A tryptophan on a short helix is the most distinctive residue of this site on 7,8-dihydroneopterin aldolase, a folate biosynthesis enzyme from Gammaproteobacteria. Around it lie a tyrosine, an isoleucine and several acidic side chains.

Target sequence: MDIVYIKALQVETVIGIYDWEREIRQRVVLDLDMGTDIRQAALTEDIESTLNYKSVSDRLVEFVSASEFLLVETMAEEIATLVMQEFSVPWLRLKVGKPDAIATAEDVGVVIERGEPF

The starting design was a 93-residue minibinder: SRYRHLSFEEKLREARRLIRELKRQFERSYGGYFDERIVDRLAALLEELGEFARDPEKARRVKRMLREMIELGLGNQLRRLAETFIERIEEAQ

In silico complex, binder last:
Amino acid sequence: MDIVYIKALQVETVIGIYDWEREIRQRVVLDLDMGTDIRQAALTEDIESTLNYKSVSDRLVEFVSASEFLLVETMAEEIATLVMQEFSVPWLRLKVGKPDAIATAEDVGVVIERGEPF
Amino acid sequence: SRYRHLSFEEKLREARRLIRELKRQFERSYGGYFDERIVDRLAALLEELGEFARDPEKARRVKRMLREMIELGLGNQLRRLAETFIERIEEAQ
Repeated sequence: MDIVYIKALQVETVIGIYDWEREIRQRVVLDLDMGTDIRQAALTEDIESTLNYKSVSDRLVEFVSASEFLLVETMAEEIATLVMQEFSVPWLRLKVGKPDAIATAEDVGVVIERGEPF
Repeated sequence: SRYRHLSFEEKLREARRLIRELKRQFERSYGGYFDERIVDRLAALLEELGEFARDPEKARRVKRMLREMIELGLGNQLRRLAETFIERIEEAQ
């Protein structure tokens, strides 16, 4: 199984359970690994046969920036479902980070894995 | 709200007091934590102070307080909070 990846995709969104968090936009950072087979795209040089990381990134920016999740866990589940269904991704690993949440930490968040490696 | 009965001066004074408490907590924790309930109270006061945005002198004083808060370096979440309310005041002027 090959991986197409997006590293450190930053999106501003409303995230958090506290009233003051509902009033501001905070940065979330996405790291996404998507299972694929790059040999077919490499052999044919056909952009329609490859997983398009630009299209995935644009869709994630659109989806997350318009969202108002209470929990990063819910955001992560919704992102995973969206990517797997809309882009036919059979396996992914996703990290959703809130780098601003704890001033003395570089990042905090969740990592999830969904689907079956092939 | 909890602060509706306060004058503008009383609201501004209380907001400054809450900012000082957040600064103390931030310094005591080496930048790790602040009390979310104090931040909720500050945000409620800032919403009420925003009602004075059409008075240019009062708006300037609120924005000055918020810029001073940003200069305290209390982390990105609190900086974003201050910036958000500065923008709201400027839009309402």

All the structures and binding outcomes here were computed rather than measured. The binder met the target mainly through helices 2 and 4. Each mutant carried one swap and was compared with the baseline, meaning the best design up to that point.

Carrying Glu36 to Pro, the binder was predicted to bind better than the starting design. Early in helix 2, Glu36 had rested against the target's Tyr18 and Trp20 and hydrogen-bonded to the latter. Proline kept the Tyr18 contact and bonded to Trp20 through its backbone. It often suits the beginning of a helix, and shedding a negative charge near an acidic surface may also have helped. This mutant became the baseline.

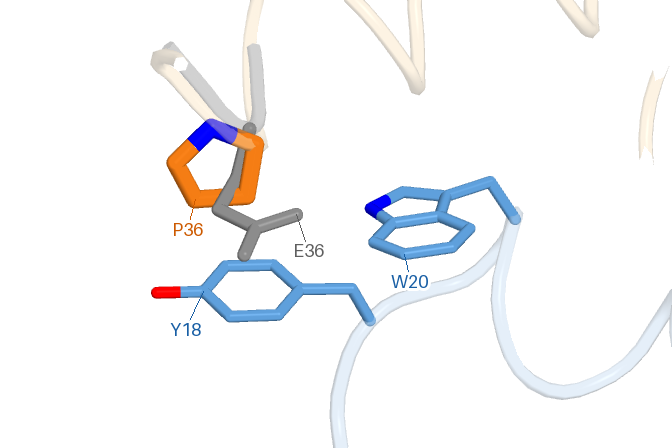
Glu36 to Pro beside the target's Tyr18 and Trp20, with the old side chain in gray, the new one in orange and target residues in blue. Only one of the repeated predictions is pictured each time, with dashes for its possible hydrogen bonds; the text counts only contacts that most of the models share.

The Glu47 to Lys mutant was set against that baseline, and its predicted binding was judged better. Glu47, further along helix 2, had sat close to the target's Glu23, acid facing acid. Lysine lay against Glu23 and formed a salt bridge, so the likely explanation was that a repulsion had become an attraction. Lys47 was carried forward.

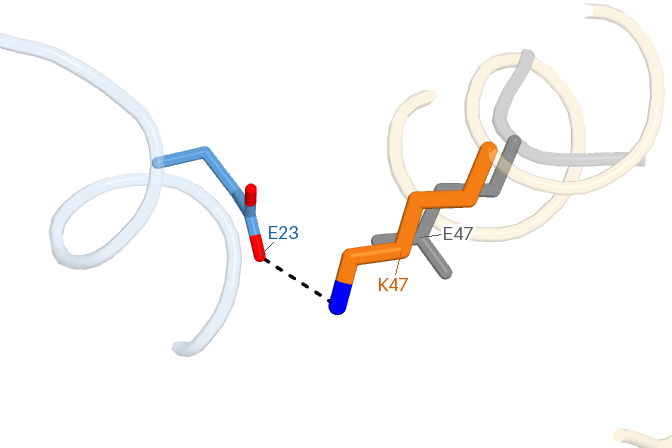
Glu47 to Lys, with the target's Glu23.

Arg80 to Lys, in helix 4, produced equivalent binding in the model. Both side chains made a salt bridge with the target's Glu12 and touched its Ile24, and lysine also leaned on its Arg25. Either long, positive side chain seemed able to do the job. The baseline kept arginine.

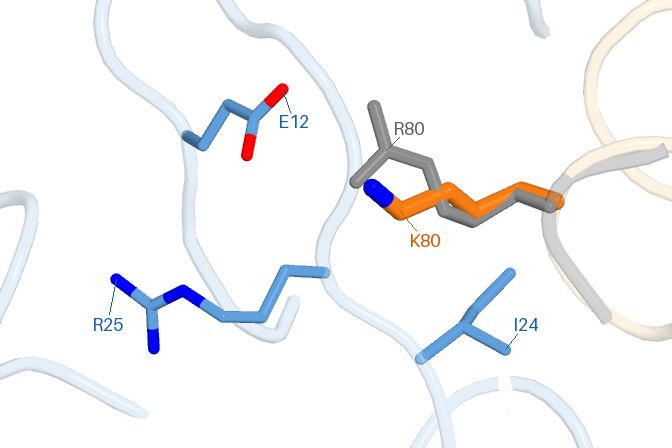
Arg80 to Lys, with the target's Glu12, Ile24 and Arg25.

For Ala92 to Glu, the computed call was neutral. Neither residue made lasting contact with the target from the far end of helix 4, which probably explained the indifference. Ala92 stayed.

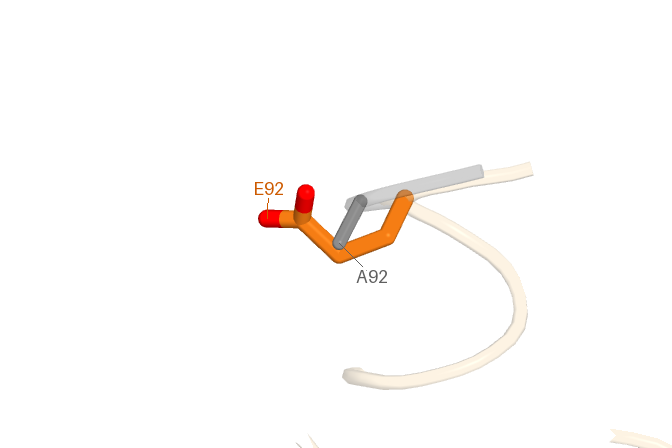
Ala92 to Glu, with no target residue near enough to draw.

My read on Asp40 to Gln was a large loss in predicted affinity. From helix 2, Asp40 had touched the target's Tyr18 and Asp19 and hydrogen-bonded to the backbone of its Asp19 and Trp20. Glutamine removed the like-charge pairing with Asp19 and still touched that residue, but lost the backbone bonds. Those bonds apparently outweighed any repulsion, and the swap was dropped.

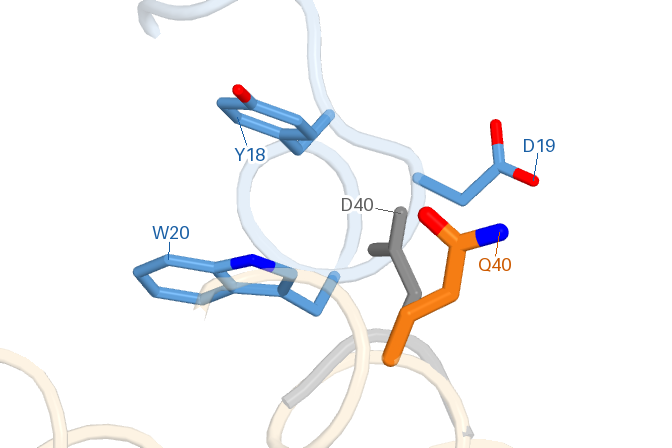
Asp40 to Gln, with the target's Tyr18, Asp19 and Trp20.

As a variant of the baseline, Asp40 to Lys was modelled as a far weaker binder. Lysine could in principle have paired with the target's Asp19, but its placement was too uncertain to read contacts from. Together with the glutamine result, this suggested that the position needed a short hydrogen-bond acceptor facing the target's backbone. Asp40 remained.

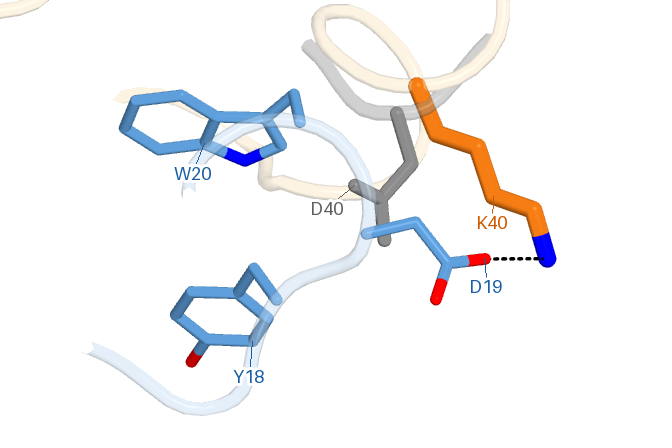
Asp40 to Lys, with the target's Tyr18, Asp19 and Trp20.

With Val39 to Ala in helix 2, the binder was expected to bind better than the baseline. Both residues contacted the target's Trp20, and the binder's Phe85 now reached the target's Glu23. The smaller side chain may have let the binder settle more comfortably around the bulky indole ring. Ala39 joined Pro36 and Lys47 in the baseline.

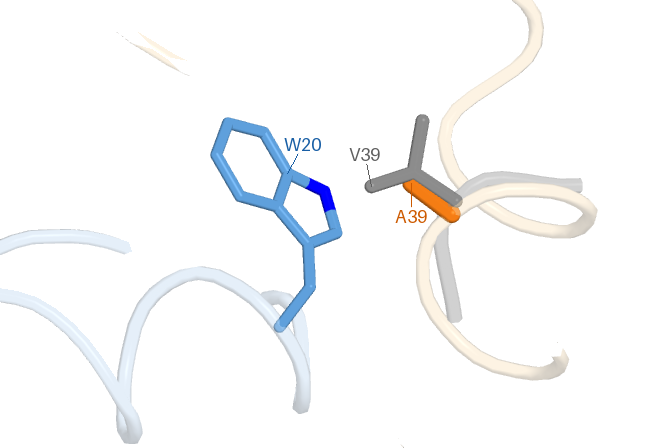
Val39 to Ala, with the target's Trp20.

The Ala39 to Ile mutant was judged worse in predicted binding. Isoleucine still met the target's Trp20, but the binder's Phe26, Phe34 and Phe85 came away from the target's Ala103, Trp20 and Glu23, respectively. Since alanine had also beaten valine, I inferred that a larger, branched side chain here propped the surfaces apart. Alanine was retained.

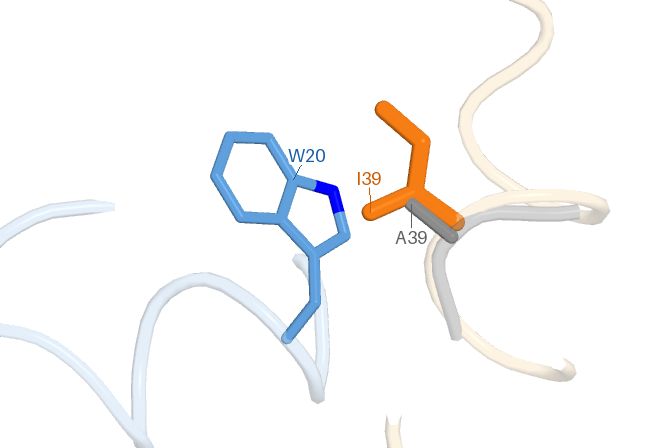
Ala39 to Ile, with the target's Trp20.

Phe34 to Tyr, in the loop before helix 2, gave looser computed binding. Either ring lay against the target's Trp20, so the contacts did not explain the difference. One possibility was that the added hydroxyl was partly buried without a partner. Phe34 stayed.

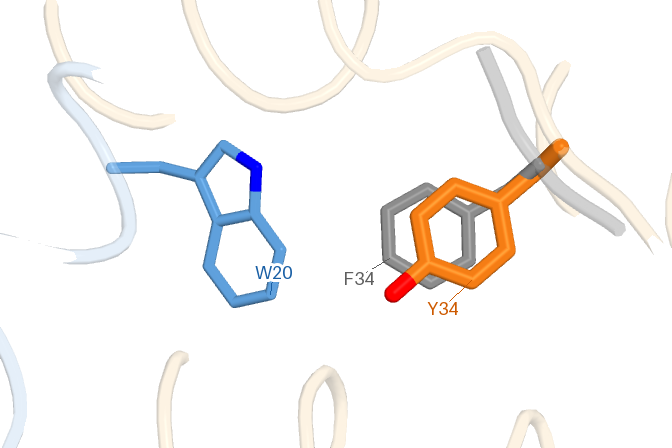
Phe34 to Tyr, with the target's Trp20.

Leu81 to Val was evaluated next, and the prediction was neutral. Leucine had touched the target's Ile24 from helix 4, while valine touched both Ile24 and Trp20. A smaller hydrophobic residue appeared adequate for this greasy patch but offered no advantage, so the baseline was unchanged.

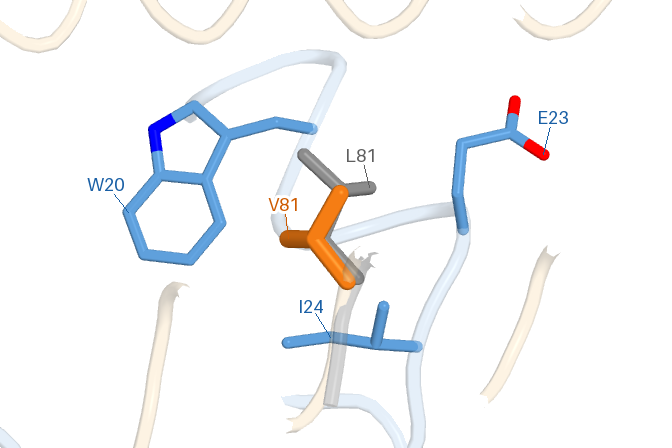
Leu81 to Val, with the target's Trp20, Glu23 and Ile24.

I read Ala43 to Val as probably making no real difference to predicted affinity. Alanine, in helix 2, sat against the target's Trp20. Valine kept that contact and extended to the target's Glu23, while the binder's Phe85 lost its hold on the same residue. The gain and loss may have cancelled, and the swap was not kept.

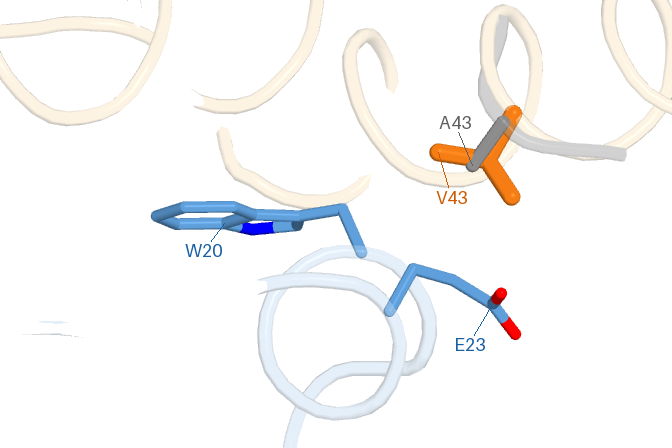
Ala43 to Val, with the target's Trp20 and Glu23.

Thr84 to Phe made a much weaker binder in the model. Threonine had nestled against the target's Ile24 from helix 4. Phenylalanine covered both Ile24 and Glu23, but its neighbours on the binder were disturbed: Arg80 left Ile24, Phe85 left Glu23, and Arg88 lost its hydrogen bond to the Glu23 backbone. Arg80 also gained a salt bridge to the target's Asp100 while approaching the target's positively charged Arg27. The ring was probably too large for the space, and Thr84 remained.

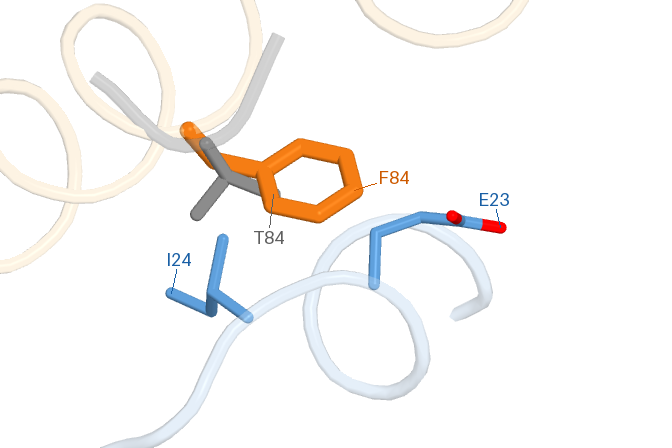
Thr84 to Phe, with the target's Glu23 and Ile24.

Carrying Arg80 to Pro, the binder was predicted to bind worse than the baseline. Proline still touched the target's Ile24 but gave up the salt bridge to its Glu12 and a hydrogen bond to its Arg25 backbone. The binder's Gln77 also let go of the target's Gln26 and Asp100, bonding to the backbone of Ala101 instead. Because lysine had been tolerated, the missing charge was a plausible cause, as was strain from a proline within helix 4. The swap was discarded.

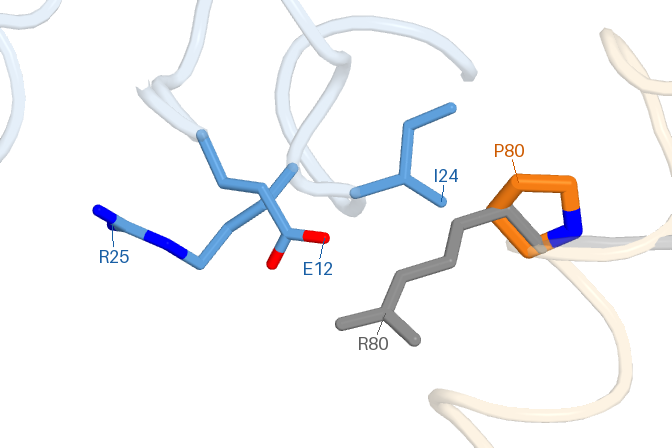
Arg80 to Pro, with the target's Glu12, Ile24 and Arg25.

The Gly75 to Phe mutant was judged far worse in computed binding. Neither residue held a steady contact with the target from the loop before helix 4, although the binder's Gln77 lost touch with the target's Ala101. That hardly accounted for so large a drop. Glycine may have allowed a turn that positioned the helix, and it stayed in the baseline.

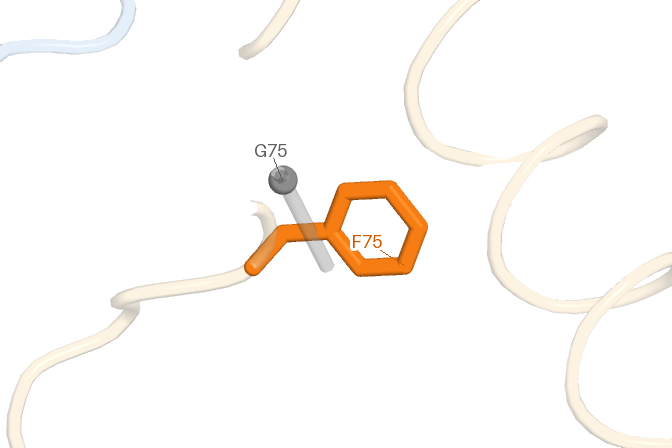
Gly75 to Phe, with no target residue close enough to show.

Gly32 to Lys, in the loop between helices 1 and 2, led to looser predicted binding. Glycine had only grazed the target's Thr104, whereas lysine made fuller contact with it, so the contacts offered no reason for the loss. This loop, too, may have relied on glycine's backbone freedom. Gly32 was kept.

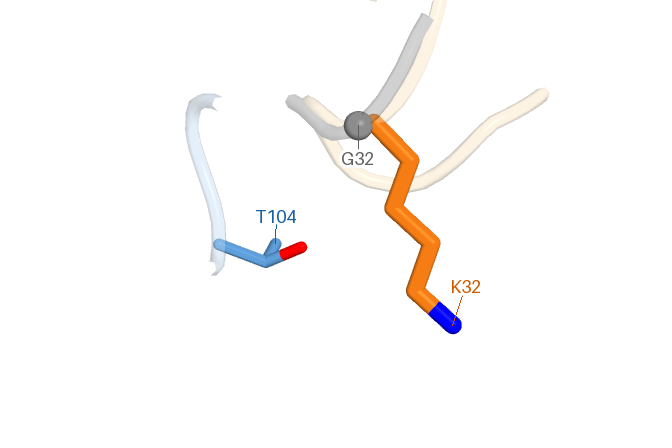
Gly32 to Lys, with the target's Thr104.

The modelled effect of Thr84 to Val was neutral. Where threonine had sat against the target's Ile24, valine only brushed Ile24 and Glu23. The binder's Phe85 contact and Arg88 hydrogen bond with Glu23 also disappeared. The phenylalanine mutant had shared those losses, which made its bulk the likelier source of its penalty. Threonine stayed.

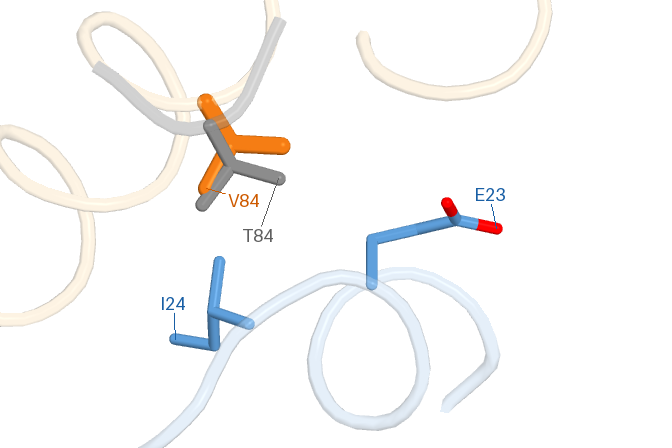
Thr84 to Val, with the target's Glu23 and Ile24.

The best design of the series combined Glu36 to Pro, Val39 to Ala and Glu47 to Lys, and it was predicted to bind far better than the start.

Final sequence: SRYRHLSFEEKLREARRLIRELKRQFERSYGGYFDPRIADRLAALLKELGEFARDPEKARRVKRMLREMIELGLGNQLRRLAETFIERIEEAQ

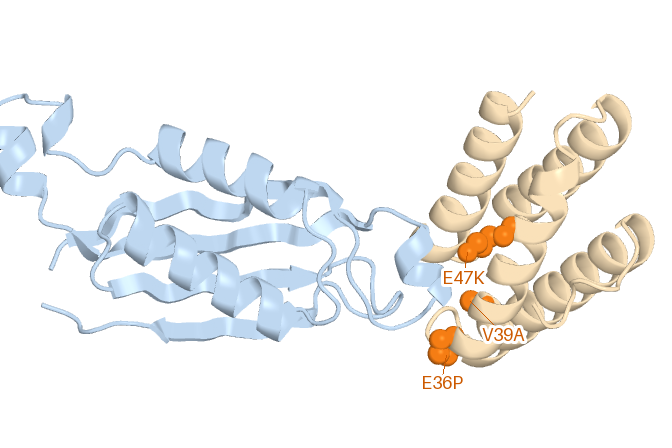
The whole final complex, with the target in pale blue, the binder in pale orange and the swapped side chains Pro36, Ala39 and Lys47 as orange spheres.

Overall, the predictions favored a close, uncrowded fit around the target's Trp20. On the binder, that meant phenylalanine at 34, alanine at 39 and alanine or valine at 43, with proline at 36 against the target's Tyr18. They strongly favored aspartate at binder position 40, bonded to the target's backbone despite the acid beside it.

They also favored positive side chains opposite the target's glutamates: lysine at 47 for Glu23, and arginine or lysine at 80 for Glu12. The target's Ile24 was suited by leucine or valine at binder position 81 and a compact threonine or valine at 84. The binder's Phe26, Asn76, Gln77, Phe85 and Arg88 completed the modelled interface but were never swapped, so their preferences remained open. The changes to avoid, by these predictions, were bulk at 39 or 84, tyrosine at 34, glutamine or lysine at 40, proline at 80, and large side chains in place of the loop glycines at 32 and 75.